# Antibody variants against a desulfoferrodoxin ferrous iron-binding domain-containing protein

An asparagine, whose side-chain amide can both donate and accept hydrogen bonds, lay near the C-terminus of the target, a desulfoferrodoxin ferrous iron-binding domain-containing protein. It faced the light chain of an antibody Fv, in a site built from loops and strands.

Target sequence: MANEKDLLAGVNVPEDINNPTDTEKKHLPVIDAHDSASIGEPITVTVEVGKLLKHPNEPAHHIEWLDLYEDKLYLARADFTGGKVNPKVTFEICLKKGGTLRAFACCNLHGVWEGDRKINIV

Starting design: VH: QVQLVQSGAEVKKPGASVKVSCKASGYDFTDGSIHWVRQAPGQGLEWMGYIEPRTGATKYNEKFRGKATMTSDTSASTAYMELSSLRSDDTAVYYCARYSLLLSNFLYWGQGTTVTVSS VL: DIVMTQSPSTLSASVGDRVTITCKASQDISNWLAWYQQKPGKAPKLLISDADNLLSGVPSRFSGSGSGTEFTLTISSLQPDDFATYFCQQDRIPPRTFGQGTKLEIK

Co-folded model of the target and the binder:
């Protein structure tokens, strides 16, 4: 039998982003935001885990938290009470330099997963 | 199976307008954006702009501001692009494309709509 | 607007050849560059994203490289299905712009 990847060994990303597995679809944070933004202008960013394929949400198995970064700059975190809060959060942010928004989400059983979104600066 | 199906070819006279449709299926139409790209005969590709169906927000390449108007109808899962005051140099194939959130690129394209403007 | 300049504009080659197409950006676009293949009467097909990320289902003879302002698409051993027009596209600074295309023809 094929060995399962050790999902607790580091930050997980899809092996093939255009053909993700069910496990990858359940865990990948998806960043929904406008395609472009002006520096200093408030923008709305929604991050959801389980958008591609629904993730379990119960005390024993759920998404614990989600971080948002602008490239390497920490922006915000949301913590989720398992079984009570769906892992979907909307932030209002102001970009400083632009580039790539990065979201990191932690499943209590299956480790930390990264999803990215490019934002064009006008 | 994401699919974009565009309306059929159009032949128009200068000064007329044309509205091209792009019907989406296989995904939640309100997620992400629909972009429009044109290709004049024997020429390269030009990005024209996008619409976000959820909000109605648009962004245009300045070259096409005032020429193109992008709209959508979420109840029909369809994006539209209207070209006004047609001239012969508007003759082109017009593609719609869905921006892939996972790849941040144009993974899914419509088949193209040929618009011919002739006297 | 970012000008994307491809070279050559036309390339004649034989099956089995190694071919290289280059794309130069007028400004730094990091690795925000895609390569597309287009056959007559068809929509463009995405081959490579982020300069070097080969999409699933694209033959491994295709590869991309580069960053900043200079980028390369390579086909290591040309096959009959590869005769087409190739476009690069930058996605960093609006408006999104494409190279003028490289037509790859059978010699």
């Amino acid at each position: 039998m094929a060995n399962e990847k050790d999902l607790l060994a580091g930050v997980n990303v899809p092996e093939d982003i255009n053909n993700p597995t069910d496990t990858e679809k359940k865990h990948l944070p998806v960043i929904d935001a406008h395609d472009s933004a002006s520096i200093g202008e408030p923008i709305t960013v929604t991050v959801e885990v389980g958008k591609l394929l629904k993730h379990p949400n119960e005390p024993a198995h759920h998404i614990e938290w989600l971080d948002l970064y602008e490239d390497k700059l920490y922006l915000a975190r949301a913590d989720f009470t398992g079984g009570k809060v769906n892992p979907k959060v909307t932030f209002e942010i102001c970009l400083k330099k632009g580039g790539t928004l990065r979201a990191f989400a932690c499943c209590n059983l299956h480790g930390v997963w990264e999803g990215d979104r490019k934002i064009n600066i006008v | 199976q994401v699919q974009l199906v565009q309306s059929g070819a159009e032949v128009k006279k200068p000064g007329a307008s044309v509205k091209v449709s792009c019907k989406a299926s296989g995904y939640d139409f309100t997620d992400g954006s629909i972009h429009w790209v044109r290709q004049a005969p024997g020429q390269g590709l030009e990005w024209m702009g996008y619409i976000e169906p959820r909000t109605g927000a648009t962004k245009y390449n300045e070259k096409f501001r005032g020429k193109a108007t992008m709209t959508s109808d979420t109840s029909a899962s369809t994006a539209y692009m209207e070209l006004s005051s047609l001239r012969s140099d508007d003759t082109a194939v017009y593609y719609c494309a869905r921006y892939s959130l996972l790849l941040s690129n144009f993974l899914y394209w419509g088949q193209g709509t040929t618009v011919t403007v002739s006297s | 607007d970012i000008v994307m300049t491809q070279s050559p504009s036309t390339l004649s080659a034989s099956v089995g050849d190694r071919v290289t197409i280059t794309c130069k950006a007028s400004q730094d676009i990091s690795n925000w560059l895609a390569w597309y293949q287009q056959k007559p009467g068809k929509a463009p097909k995405l081959l490579i994203s982020d300069a070097d990320n080969l999409l699933s289902g694209v033959p491994s003879r295709f590869s991309g490289s580069g960053s900043g302002t200079e980028f390369t698409l390579t086909i290591s051993s040309l096959q009959p299905d590869d005769f087409a027009t190739y476009f690069c596209q930058q996605d960093r600074i609006p408006p999104r712009t494409f190279g003028q295309g490289t037509k790859l023809e059978i010699k």

All structures and binding effects described here were predicted by computation, and none was measured. Binder residues carry the prefix HC (heavy chain) or LC (light chain), and unprefixed residues belong to the target. Numbering is sequential along each chain and follows no antibody scheme. Each mutant was made from, and compared with, the incumbent, the best design at that point.

## LC R96G

LC R96G, in CDR-L3, ranked far worse than the starting design. The arginine had formed a salt bridge with D35 and a hydrogen bond to N120. Glycine has no side chain to supply either, a plausible cause, although the mutant could not be placed reliably on the target.

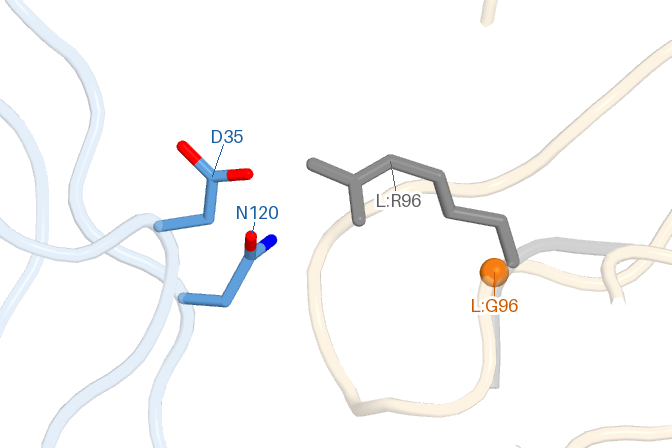
LC R96G is shown with the old side chain in gray, the new residue in orange and target D35 and N120 in blue. In every panel, a dashed line is a polar contact in that particular model; some don't hold up in repeat predictions, and the text doesn't count them.

## LC W32F

The CDR-L1 mutation LC W32F was expected to reduce affinity. The tryptophan had rested against G99, K118 and I119. The mutant's binding geometry was uncertain, but the smaller phenylalanine ring may have covered too little of this patch.

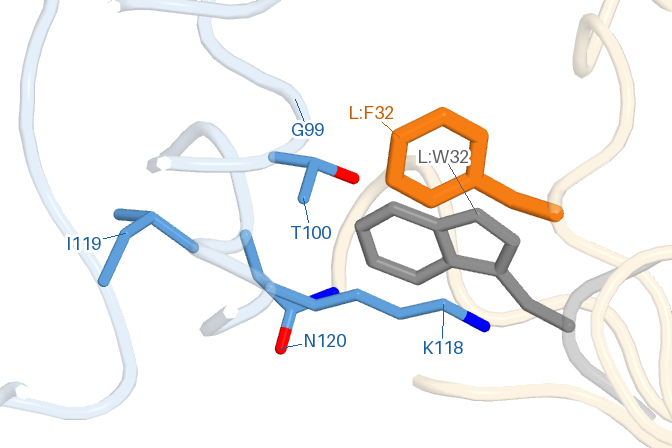
LC W32F is shown with target G99, T100, K118, I119 and N120.

## HC Y50N

HC Y50N, in CDR-H2, left the ranking essentially unchanged and was not kept. The tyrosine had lain against D35, whereas asparagine hydrogen-bonded to it. The polar contact apparently compensated for the lost packing.

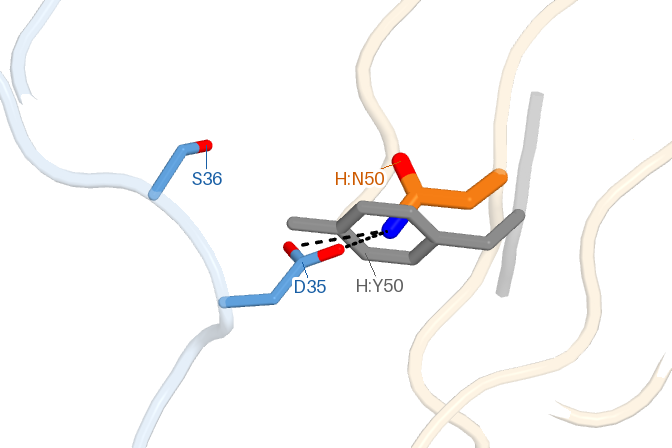
HC Y50N appears beside target D35 and S36.

## HC E52H/L102M

Together, HC E52H/L102M were predicted to destabilize the complex greatly. In CDR-H2, the glutamate had packed against H34 and hydrogen-bonded to it. In CDR-H3, the leucine had met the hydrophobic I17 and L52. Either fit could have suffered, but no dependable structure emerged and the effects could not be separated.

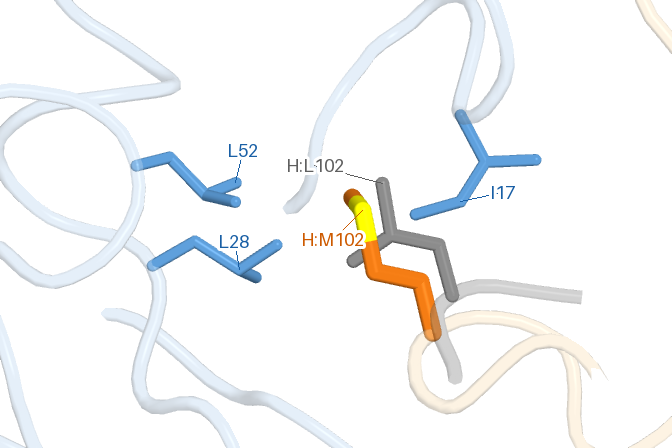
HC L102M is shown with target I17, L28 and L52.

## HC L103I/LC W32F

The mutant HC L103I/LC W32F ranked far worse. The CDR-H3 leucine had contacted I17 and N18, and the tryptophan G99, K118 and I119, but the new contacts could not be assigned with confidence. Because LC W32F alone had cost less, isoleucine probably added to the damage, perhaps by branching closer to the backbone.

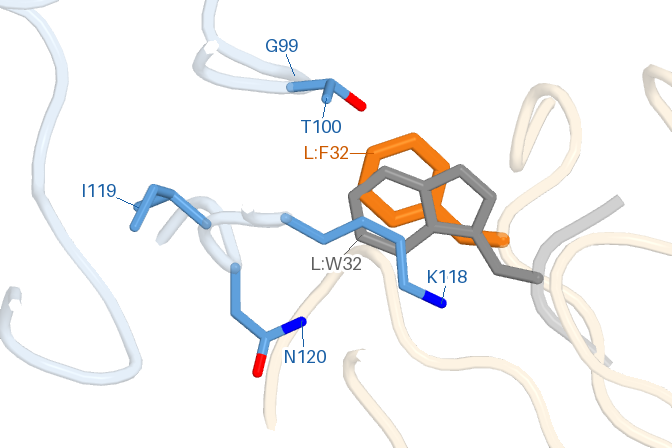
LC W32F is drawn with target G99, T100, K118, I119 and N120.

## HC R54K/T55D

HC R54K/T55D, in CDR-H2, was expected to enhance affinity and became the incumbent. Lysine preserved the salt bridge with D32 without the arginine's close approach to the positive K51. Aspartate replaced the threonine's packing against H34 with a hydrogen bond, while HC E52 lost its own bond to that histidine. Reduced repulsion may have helped, but neither mutation was tested alone.

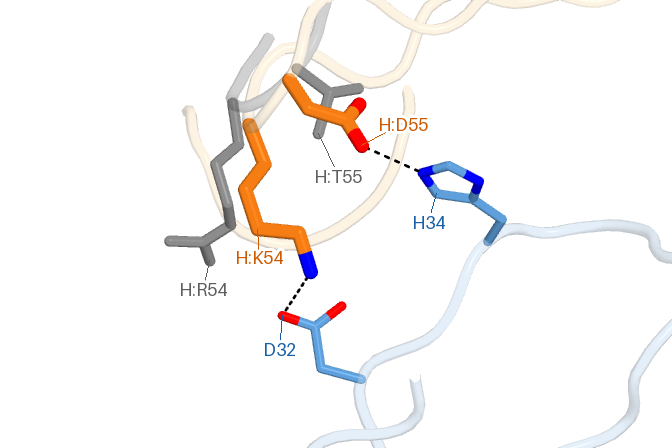
HC R54K/T55D is shown with target D32 and H34.

## LC L55A

With LC L55A, in CDR-L2, predicted affinity hardly moved, and the incumbent stood. Both leucine and alanine only grazed N18, so shortening the side chain presumably sacrificed little.

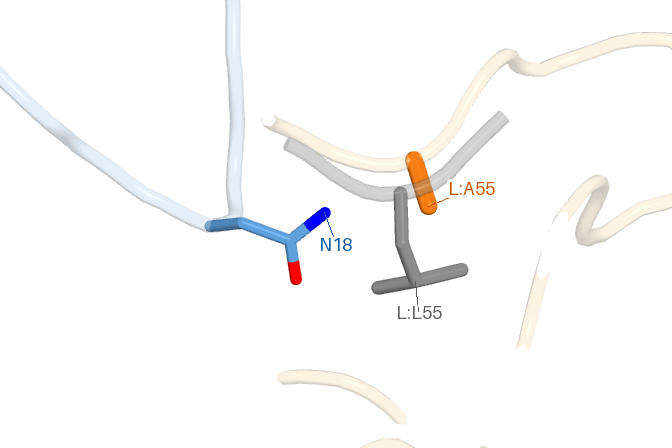
LC L55A appears beside target N18.

## LC W32S

LC W32S was expected to reduce affinity sharply. The incumbent's tryptophan covered G99 and K118, and the serine mutant had no well-defined placement. Taken with the milder loss for phenylalanine, this suggested that the patch favored a broad aromatic surface.

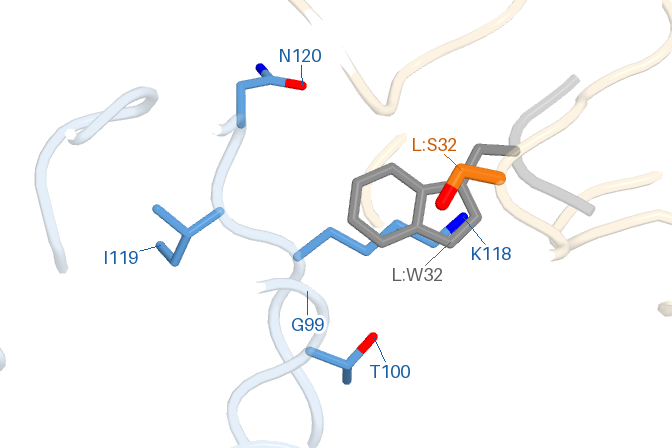
LC W32S is shown with target G99, T100, K118, I119 and N120.

## LC P94D

LC P94D, in CDR-L3, ranked far better and was carried forward. Proline had simply leaned on N120 and V122. Aspartate hydrogen-bonded to S36 and N120, and its backbone bonded to that of I121. Replacing proline frees a backbone NH, so both main chain and side chain may have contributed.

The changes spread across the interface. HC S33 and HC H35 gained hydrogen bonds to D35, with HC H35 also packing against it. Meanwhile, LC R96 lost its salt bridge with D35, HC Y50 its hydrogen bond to S36, and LC R92 its backbone bond to N120.

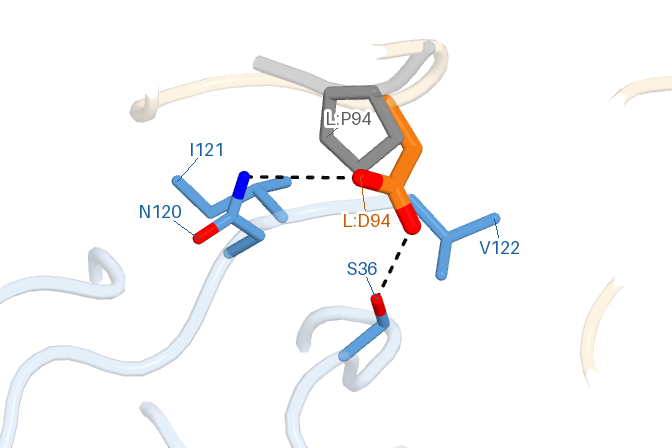
LC P94D is shown with target S36, N120, I121 and V122.

## LC R96V

Against the new incumbent, LC R96V ranked worse. Arginine had hydrogen-bonded to S36 and N120 and packed against the latter. Valine scarcely reached N120, and LC D91 also lost its bond to that residue. Even without its salt bridge, the arginine seemed valuable as a long hydrogen-bond donor.

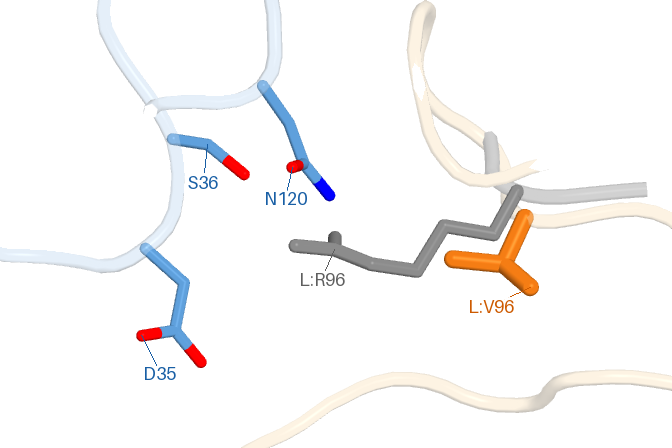
LC R96V is drawn with target D35, S36 and N120.

## HC S104A

HC S104A, in CDR-H3, ranked level with the incumbent and was not adopted. Alanine still lay against K118 but lacked the serine's hydrogen bond to its backbone, and HC L102 lost contact with V30. Neither interaction appeared essential.

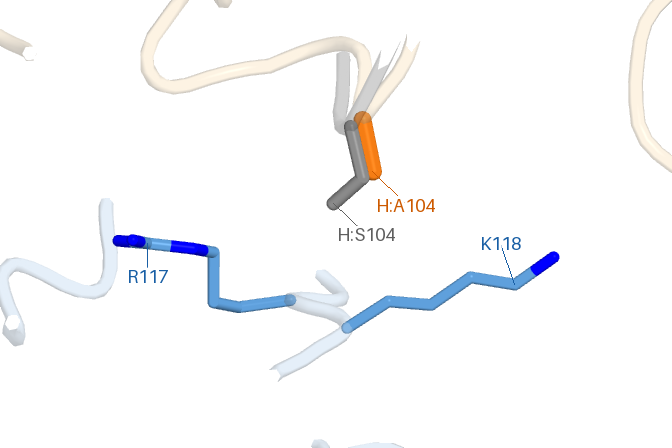
HC S104A appears beside target R117 and K118.

## HC S33P/L103W

HC S33P/L103W was predicted to destabilize the complex severely. In CDR-H1, proline touched D35 but lacked the serine's hydrogen bond to it. Tryptophan found no stable contact where leucine had brushed I17 and N18. HC E52 also lost its bond to the D35 backbone, and HC L101 and HC L102 parted from D32 and V30, respectively. Proline's rigidity, tryptophan's bulk or both may have disturbed the loops.

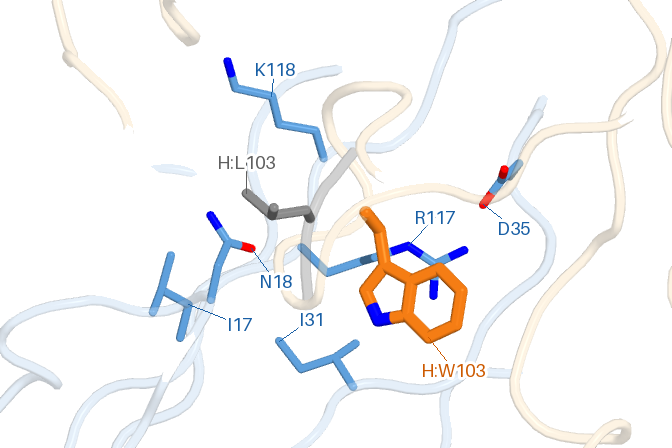
HC L103W is shown with target I17, N18, I31, D35, R117 and K118.

## HC D55N

HC D55N made little difference to predicted affinity, so aspartate stayed. Asparagine gave up the hydrogen bond to H34, but HC E52 regained one, leaving the D35 backbone and that residue's nearby negative charge. HC Y50 lost its packing against S36. These shifts may have balanced, and a charge at HC position 55 seemed unnecessary.

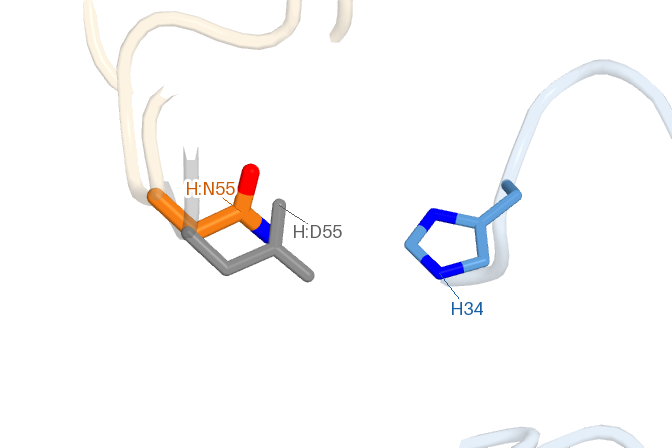
HC D55N appears beside target H34.

## LC R92Y

The CDR-L3 mutation LC R92Y was expected to reduce affinity. Tyrosine kept the main-chain hydrogen bond with I121, so the local contacts did not explain the result. LC R96 did lose its bond to S36, hinting at an indirect effect on the loop.

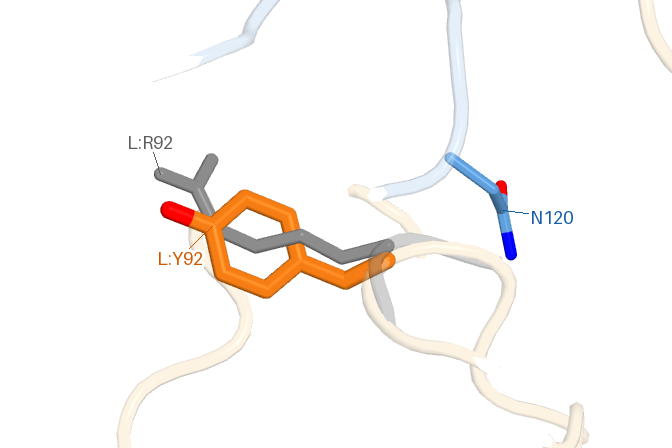
LC R92Y is drawn with target N120.

## HC E52L/LC R96Y

Combining HC E52L/LC R96Y gave a mutant that ranked far worse. Leucine still packed against H34 and tyrosine against N120, but the glutamate's hydrogen bond to the D35 backbone and the arginine's bonds to S36 and N120 were gone. So was the bond from LC D91 to N120. Removing a like charge near D35 and gaining other contacts, including a salt bridge from LC D91 to K118, evidently did not compensate. Each mutation's share remained unresolved.

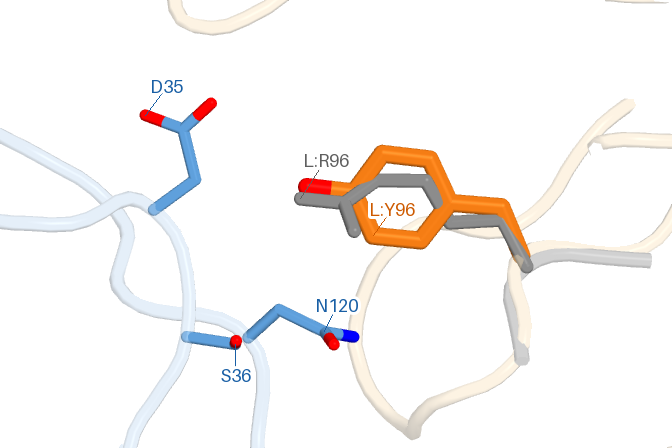
LC R96Y is shown with target D35, S36 and N120.

## HC Y99R

HC Y99R, in CDR-H3, was predicted to stabilize the complex and joined the incumbent. Tyrosine had rested against D35, whereas arginine lay against R117 despite their like charges. Guanidinium groups can stack, but this contact alone did not clearly explain the gain.

Adjustments elsewhere may have mattered. HC L101 exchanged contact with D32 for the hydrophobic L52, LC N31 hydrogen-bonded to K118, and LC L55 settled against N18. Packing was lost between HC L102 and V30 and between HC S104 and K118.

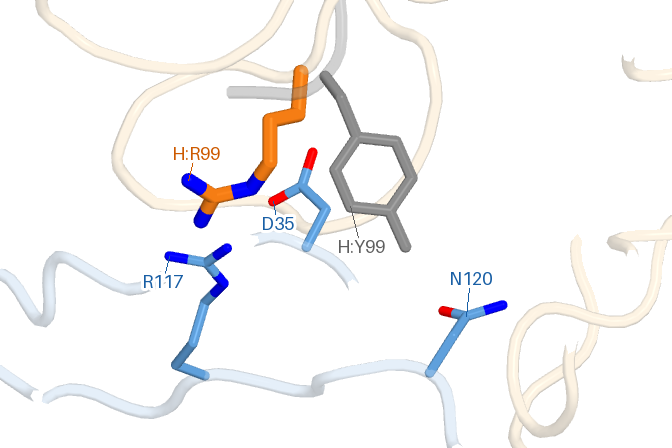
HC Y99R is shown with target D35, R117 and N120.

## HC D31E/LC R92T

HC D31E/LC R92T ranked worse and was set aside. In CDR-H1, glutamate kept the salt bridge with K51 and added packing. Threonine kept the main-chain bond with I121 but lacked the arginine's hydrogen bond to the G98 backbone. HC S104 and LC N31 also lost their bonds to K118, though HC S104 now packed against it. Given the result for LC R92Y, removing the arginine was a plausible but unproven cause.

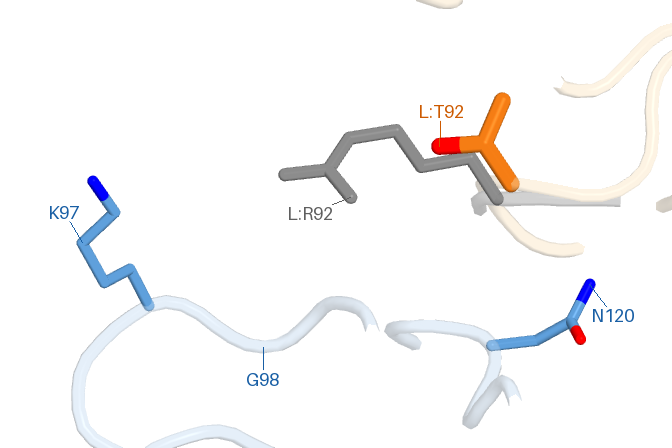
LC R92T is drawn with target K97, G98 and N120.

## HC R54K/T55D/Y99R with LC P94D

The best design overall carried HC R54K/T55D/Y99R and LC P94D. It ranked far better than the start, and its interface was predicted with confidence.

Final design: VH: QVQLVQSGAEVKKPGASVKVSCKASGYDFTDGSIHWVRQAPGQGLEWMGYIEPKDGATKYNEKFRGKATMTSDTSASTAYMELSSLRSDDTAVYYCARRSLLLSNFLYWGQGTTVTVSS VL: DIVMTQSPSTLSASVGDRVTITCKASQDISNWLAWYQQKPGKAPKLLISDADNLLSGVPSRFSGSGSGTEFTLTISSLQPDDFATYFCQQDRIDPRTFGQGTKLEIK

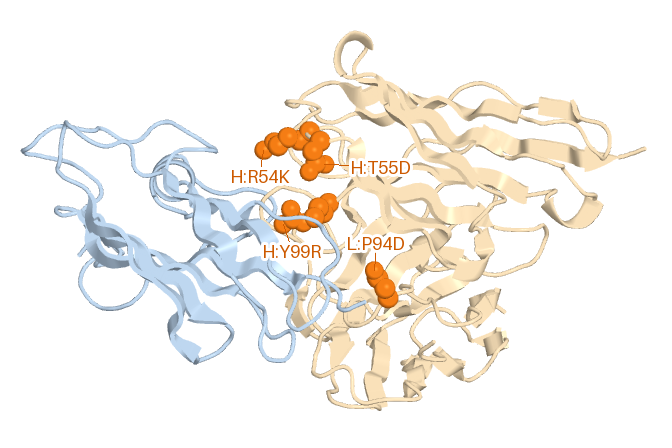
The whole final complex is shown with the target in pale blue, the binder in pale orange and the mutated side chains as orange spheres.

The predictions favored a hydrogen-bond network around target D35, S36, N120 and I121, supplied chiefly by aspartate at LC 94 and arginine at LC 96, with arginine also preferred at LC 92. They favored tryptophan at LC 32 over G99 and K118, and arginine at HC 99 beside R117. Lysine at HC 54, paired with aspartate or asparagine at HC 55, suited D32 and H34. The CDR-H3 leucines covered the hydrophobic patch around I17 and L52, although none was varied alone.

HC Y50N, HC S104A and LC L55A were tolerated where tested. The predictions argued against shrinking LC W32, keeping proline at LC 94, or giving LC 96 a side chain unable to maintain its hydrogen bonds to the target.